# Heavy-chain replacements in an antibody Fv against ribosomal protein uL29

The starting design was an antibody Fv modelled against large ribosomal subunit protein uL29 from Planctomycetota, which it met through its heavy chain.

Target: MKTKELRDLTDDDLQQILDDTCRRLFELRVQAQAERLDAPSELLRSRKLIARIKTVQREKELAHGTVAETNDDESVATAVENGGQE

Starting design: VH: EVQLVESGGGLVKPGGSLRLSCAASGFLFSPEWMHWVRQTPEKRLEWVATIDLRGKDKYFPDSVKGRFTISRDNAKNSLYLQMNSLRAEDTAVYYCARDLNFSPDDDSFTLDVWGQGTTVTVSS VL: DIVMTQTPLSLSVTPGQPASISCKSSQRLLSSSGNISLNWYLQKPGQSPQLLIYYASNRASGVPDRFSGSGSGTDFTLKISRVEAEDVGVYYCMQSLNTRLTFGGGTKVEIK

Here is the predicted structure of the unmutated complex.
């Protein structure tokens, strides 16, 4: 999946794909252990997709955090609505 | 197991229409770029269509542009090819294929999984 | 469209001997990101094509290391270091630069 297309997704859609891919990755690991199923390409694809999604989510958080951090820094570090939701 | 299964092929007269389906299983379909490729009776491979995960970006060679359209239904794990104004030269085995999608910074494609194919014959 | 020319059209190989297939493109296949948009596929008798090599030189998962790809610019080569009976079929190169895909005409590999 190209990163450009991921950026066009809503935050909810992006999170849904992430959750589905993480579940898929877990299932592949369990299958490999229990049945000795060899799916190295599917594991690799899942890891690459997760990495891309997290990169896009971080970009979006930094854009929101940049907006939030333009708030005055005089009050203690404002609770940032950021990647901590991960 | 990762699998793609095409269906909907058949015999059709020139000028007719046909709709092909591709059912995906064994992998997460919704984030994948998908392709259609055909193999002529002379065993040449010809690219036919490409669609992104959203169903928004679609690409076609000039030989089919305006006559063929590609679509997907992510809820049904399905890919479709609508073929209109069919010609004798559209006779082929039609494969659907999944894109490898290993390079996020590159608009190149690699077809890592292919279906078994469905045969379309356009003949008077 | 970018024209892909394969040679030879067919190749008859003694088992255990090497084989080499050439693919030439009508223009360079280097993308702006630095990747070479050249793939190799094998279609065994009665089967669908399967991916062997992507980005000119990377083996796909499950592909034996006797397969190797090389080349740059417009000239690309697929080599099989020791041909086995299971390697029989038609080999196709493909380019996918700028979201348009074109295939070579194929090279049939047989055991003699």

Numbering runs sequentially along each chain. CDR-H1 lay across the target's Met1, Ile17, Thr21 and Leu49, while CDR-H2 faced Glu5 and CDR-H3 reached Lys2, Lys48 and Arg52. Heavy Glu32 and Asp112 formed salt bridges with target Arg45, and heavy Arg98 paired with target Glu42. All structures and binding effects here were computed and would need experimental confirmation.

## 1. Heavy p.Pro31Val

Heavy Pro31 rested against target Met1, Ile17 and Leu49. With valine there, predicted affinity was essentially unchanged, and the starting design remained the incumbent. Valine kept the same neighbours, suggesting that either small nonpolar residue suited this patch.

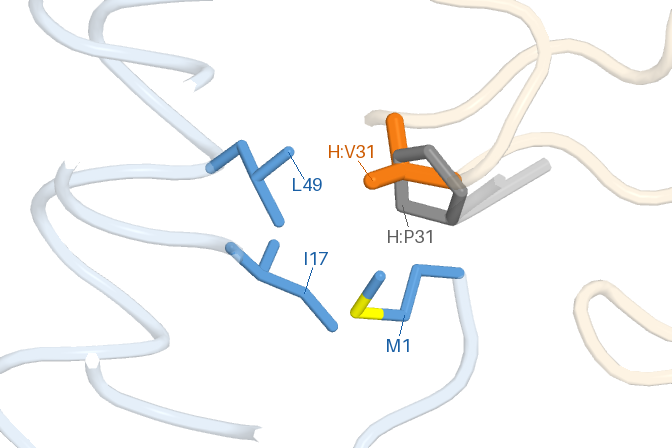
Heavy p.Pro31Val, with the old side chain gray, the new one orange, and target Met1, Ile17 and Leu49 blue. Dashes in these pictures mark polar contacts in a single prediction; the discussion ignores those that don't recur across predictions.

## 2. Heavy p.Leu28Phe/p.Ser108Arg

Heavy Leu28 lay against target Asp20 and Thr21, and the backbone of heavy Ser108 hydrogen-bonded to target Lys2. The mutant was far inferior by the score. It could not be placed reliably, so crowding by the ring and repulsion between arginine and Lys2 were only possibilities.

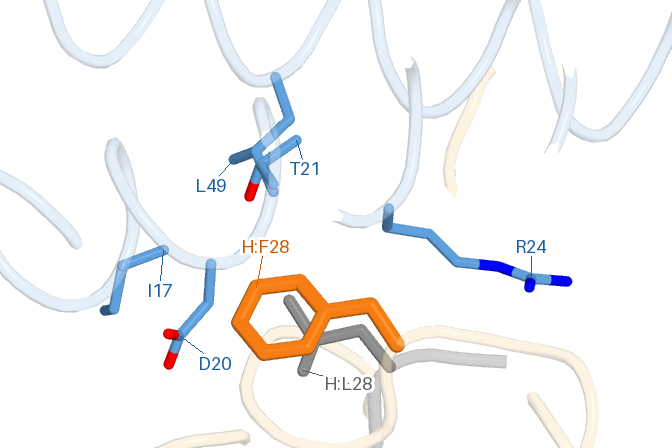
Heavy p.Leu28Phe beside target Asp20, Thr21 and Arg24.

## 3. Heavy p.Phe27Glu/p.Asp107Asn

Heavy Phe27 only grazed target Arg24 and Glu42, as heavy Asp107 did target Lys2. Predicted affinity fell sharply. No dependable pose emerged, and such marginal contacts did not explain the loss.

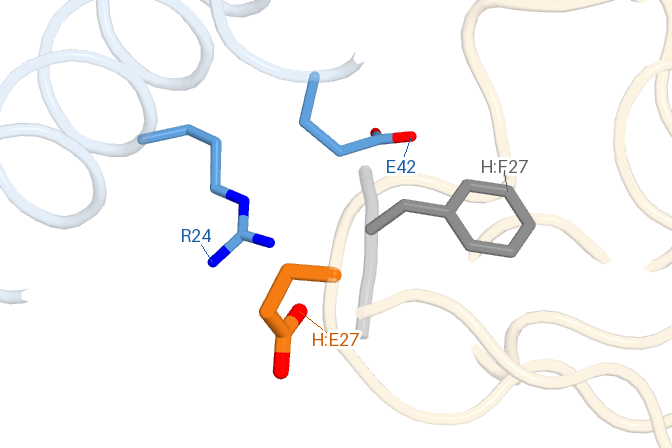
Heavy p.Phe27Glu, overlaid on the incumbent's pose, near target Arg24 and Glu42.

## 4. Heavy p.Phe27Glu

This mutant isolated the replacement of heavy Phe27, on the fringe of target Arg24 and Glu42. It was predicted to weaken binding severely. Glutamate alone thus sufficed to leave the binding mode uncertain, perhaps because the aromatic ring had supported the shape of CDR-H1.

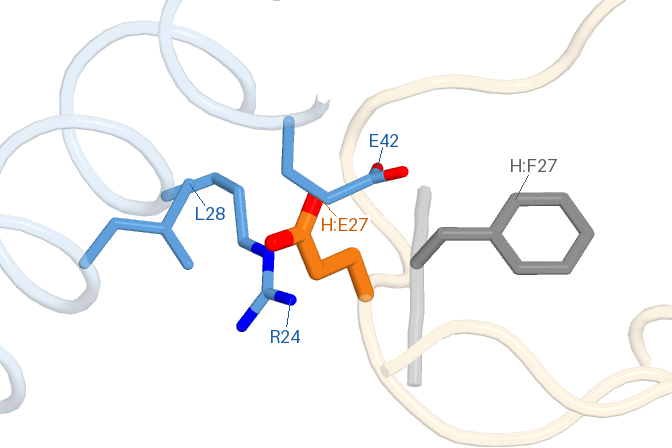
Heavy p.Phe27Glu, overlaid on the incumbent's pose, with target Arg24, Leu28 and Glu42.

## 5. Heavy p.Phe27Asn

Neutral asparagine next replaced the same ring near target Arg24 and Glu42. By the score, this mutant was also far inferior to the incumbent, and its placement was unreliable. Since charged and neutral polar residues fared alike, losing the hydrophobic ring seemed a likelier cause than adding charge.

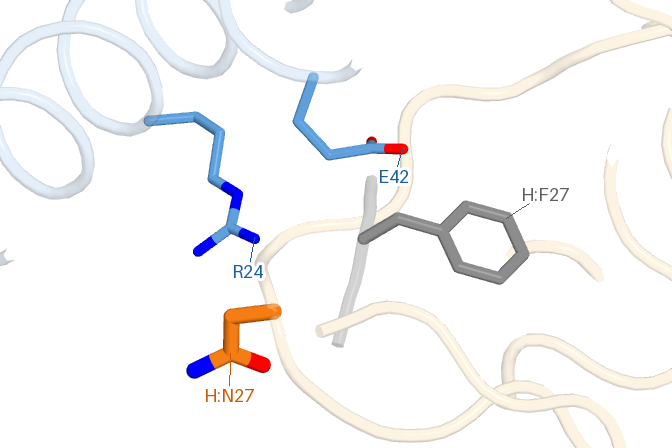
Heavy p.Phe27Asn, overlaid on the incumbent's pose, near target Arg24 and Glu42.

## 6. Heavy p.Asp52Asn/p.Phe102Asp

Heavy Asp52 scarcely reached target Glu5. Heavy Phe102 leaned on target Leu44, Arg45 and Lys48, with its backbone hydrogen-bonded to Arg52. Predicted affinity rose, and the mutant became the incumbent.

Asn52 now touched and hydrogen-bonded to Glu5, while Asp102 formed a salt bridge with Lys48. Heavy Asp99 also gained a salt bridge with target Lys2, although two backbone hydrogen bonds to that lysine disappeared. Removing an acid near glutamate and adding one near lysine plausibly improved the charge match, but neither replacement was tested alone.

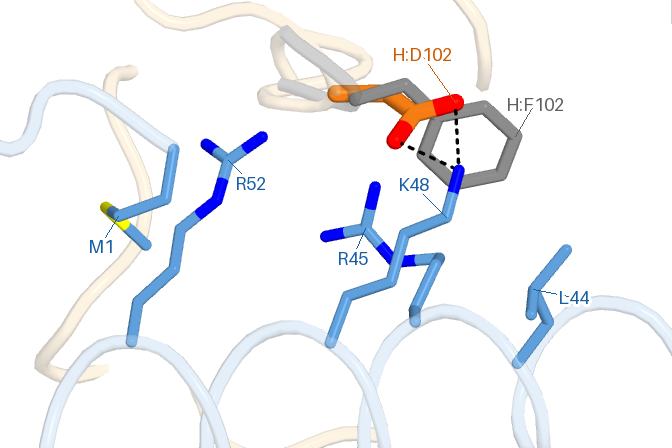
Heavy p.Phe102Asp among target Leu44, Arg45, Lys48 and Arg52.

## 7. Heavy p.Asp99Leu

In the new incumbent, heavy Asp99 paired with target Lys2. Leucine was predicted to weaken binding greatly and gave no trustworthy pose. Its hydrocarbon side chain could not balance the lysine's charge, and it may also have disturbed CDR-H3.

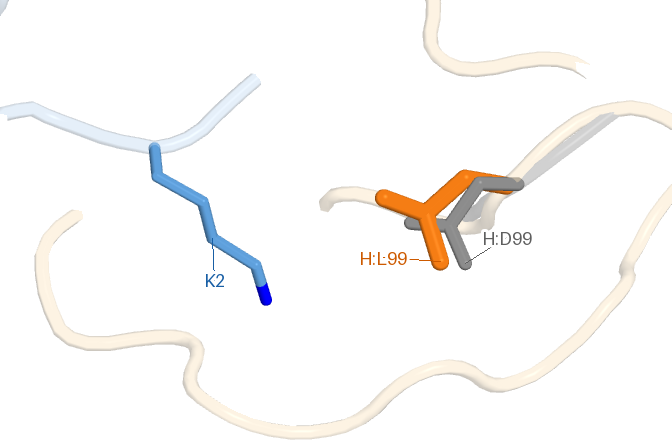
Heavy p.Asp99Leu beside target Lys2.

## 8. Heavy p.Leu28Ile

Heavy Leu28, against target Asp20 and Thr21, was exchanged for its isomer. The mutant was about level by the score, so the incumbent stayed. Isoleucine kept Asp20 and traded Thr21 for target Arg24, apparently an even exchange along the helix.

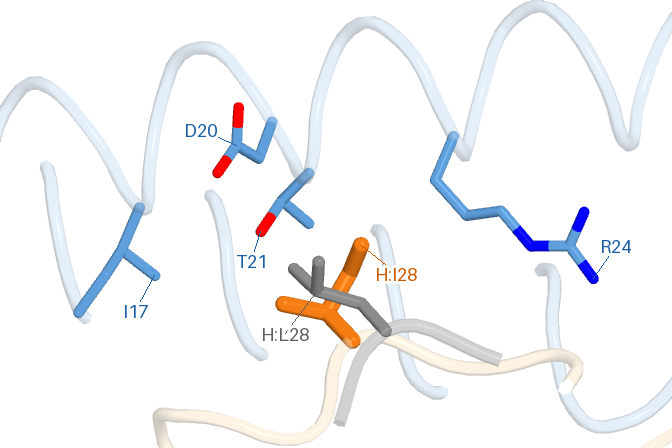
Heavy p.Leu28Ile with target Asp20, Thr21 and Arg24.

## 9. Heavy p.Glu32Phe/p.Arg54Leu

Heavy Glu32 made a salt bridge with target Arg45, and heavy Arg54 touched target Leu9. Replacing both brought a steep fall in predicted affinity, with no convincing placement. Loss of the charge pair with Arg45 was a plausible cause, though the two effects could not be separated.

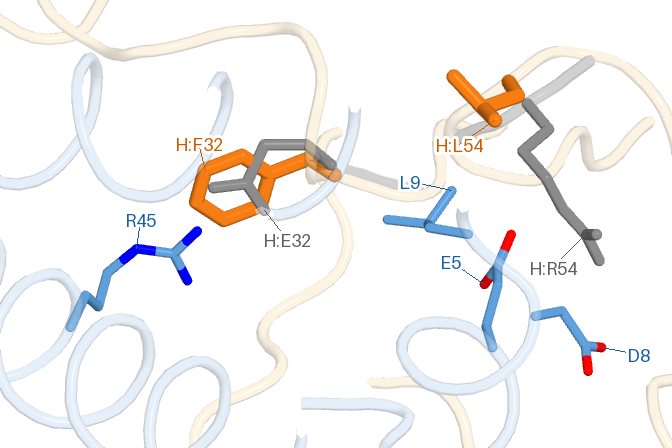
Heavy p.Glu32Phe/p.Arg54Leu, overlaid on the incumbent's pose, with target Glu5, Asp8, Leu9 and Arg45.

## 10. Heavy p.Leu53Val/p.Ser103Asp

Heavy Leu53 sat against target Glu5, while heavy Ser103 brushed target Met1, Lys2 and Arg52. This mutant was superior by the score, and both replacements were carried forward.

Val53 contacted Met1 and Glu5 and hydrogen-bonded to the latter through its backbone, whereas Asp103 only skimmed Lys2. New hydrogen bonds joined heavy Pro31, Asn101 and Asp105 to target Met1, Lys2 and Thr3, respectively, while heavy Asp99 and Asp102 lost their salt bridges. Together, the replacements may have seated the target's N-terminus more snugly.

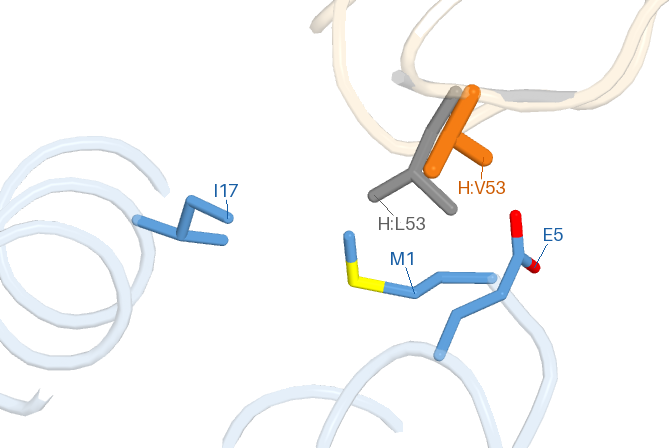
Heavy p.Leu53Val with target Met1, Glu5 and Ile17.

## 11. Heavy p.Asn52His/p.Asp106Leu

Heavy Asn52 hydrogen-bonded to target Glu5, and the backbone of heavy Asp106 to target Lys2. The pair of replacements was predicted to weaken binding drastically, and the pose was uncertain. Histidine may have fitted poorly beside Glu5, or leucine may have reshaped CDR-H3.

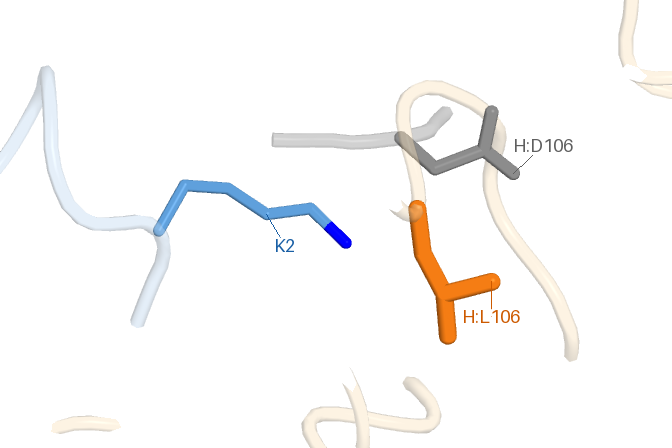
Heavy p.Asp106Leu near target Lys2.

## 12. Heavy p.Trp33Asp/p.Asp105Thr

Heavy Trp33 lay against target Lys2 and Glu5 and hydrogen-bonded to the glutamate, while heavy Asp105 hydrogen-bonded to target Thr3. Predicted affinity fell. Asp33 put negative charge near Glu5, which also lost its hydrogen bonds with heavy Asn52 and Val53, and Thr105 hardly reached Thr3. Repulsion and lost contacts could both have contributed.

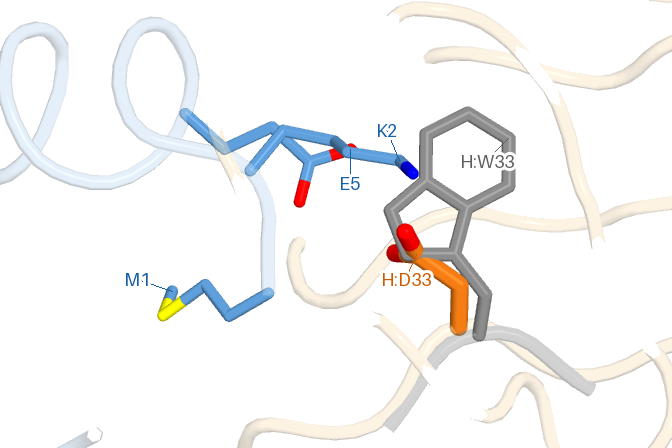
Heavy p.Trp33Asp with target Met1, Lys2 and Glu5.

## 13. Heavy p.Ser108Glu

Heavy Ser108 by now made only glancing contact with target Lys2. The glutamate mutant was inferior by the score. Despite its complementary charge, Glu108 stayed on the margin of Lys2. Heavy Asp99 lost a backbone hydrogen bond to target Arg45, while heavy Asp102 regained its salt bridge with target Lys48, leaving no clear explanation.

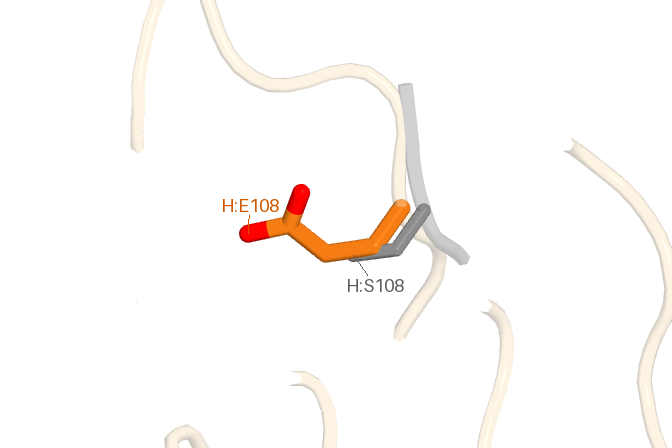
Heavy p.Ser108Glu, with no target residue close enough to be drawn.

## 14. Heavy p.Pro31Val

This replacement recurred in an incumbent whose heavy Pro31 touched target Met1 and Leu49 and shared a backbone hydrogen bond with Met1. Predicted affinity rose, and valine was kept. It made the same contacts, and heavy Val53 lost its backbone bond to target Glu5, so the contacts did not account for the gain. The contrast with the first mutant suggested that valine's effect depended on the intervening replacements.

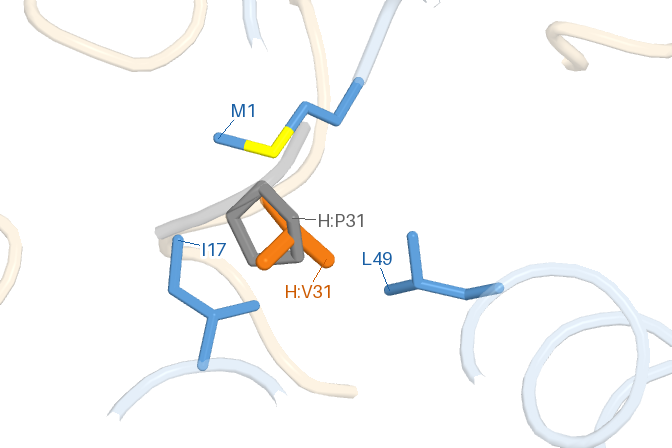
Heavy p.Pro31Val beside target Met1, Ile17 and Leu49.

## 15. Heavy p.Trp33Thr/p.Leu100Asn

Heavy Trp33 still engaged target Lys2 and Glu5, and the backbone of heavy Leu100 hydrogen-bonded to target Arg45. The mutant proved inferior to the incumbent by the score. Asn100 hydrogen-bonded to Arg45, but Thr33 found no lasting contact. As in mutant 12, a short side chain probably could not stand in for the indole, although neither mutant isolated that change.

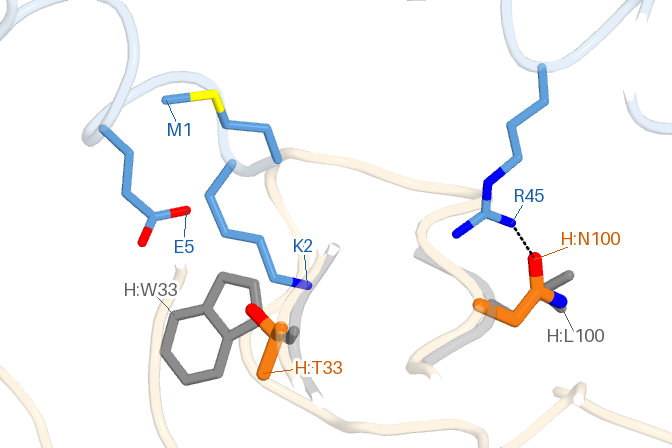
Heavy p.Trp33Thr/p.Leu100Asn with target Met1, Lys2, Glu5 and Arg45.

## The best design and what the target wants

Mutant 14 was best overall, carrying heavy p.Pro31Val/p.Asp52Asn/p.Leu53Val/p.Phe102Asp/p.Ser103Asp and an unchanged light chain. It was far superior to the start by the score, and its interface was predicted with moderate confidence.

Final design: VH: EVQLVESGGGLVKPGGSLRLSCAASGFLFSVEWMHWVRQTPEKRLEWVATINVRGKDKYFPDSVKGRFTISRDNAKNSLYLQMNSLRAEDTAVYYCARDLNDDPDDDSFTLDVWGQGTTVTVSS VL: DIVMTQTPLSLSVTPGQPASISCKSSQRLLSSSGNISLNWYLQKPGQSPQLLIYYASNRASGVPDRFSGSGSGTDFTLKISRVEAEDVGVYYCMQSLNTRLTFGGGTKVEIK

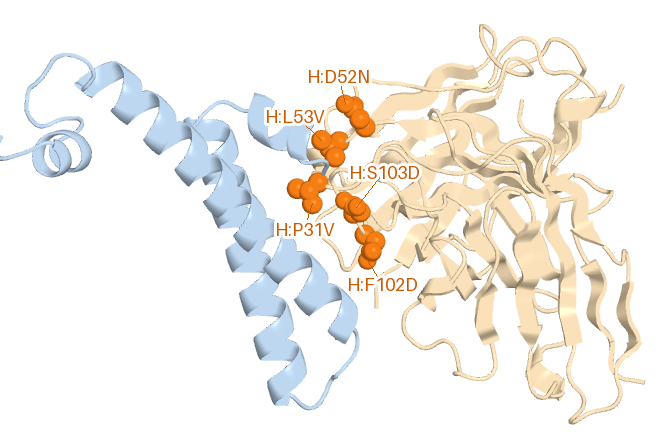
The final complex, with the target pale blue, the binder pale orange, and side chains that differ from the start as orange spheres.

The predictions favored a close fit around the target's N-terminus. That meant compact nonpolar valines at heavy 31 and 53 against target Met1, tryptophan at heavy 33 against target Lys2 and Glu5, and a neutral amide at heavy 52 to bond with Glu5. Polar heavy Asn101 and Asp105 added hydrogen bonds along the target's first residues.

On the helices, the favored design kept acids at heavy 32 and 112 for target Arg45, arginine at heavy 98 for target Glu42, and an aliphatic residue at heavy 28. Aspartates at heavy 102 and 103 arrived in favorable pairs but made no firm final contact, so their own value remained uncertain.

The predictions argued most directly against polar residues in place of heavy Phe27, leucine in place of heavy Asp99, and glutamate at heavy 108. Paired replacements also cautioned against shrinking heavy Trp33 or making heavy Glu32, Arg54 or Asp106 hydrophobic.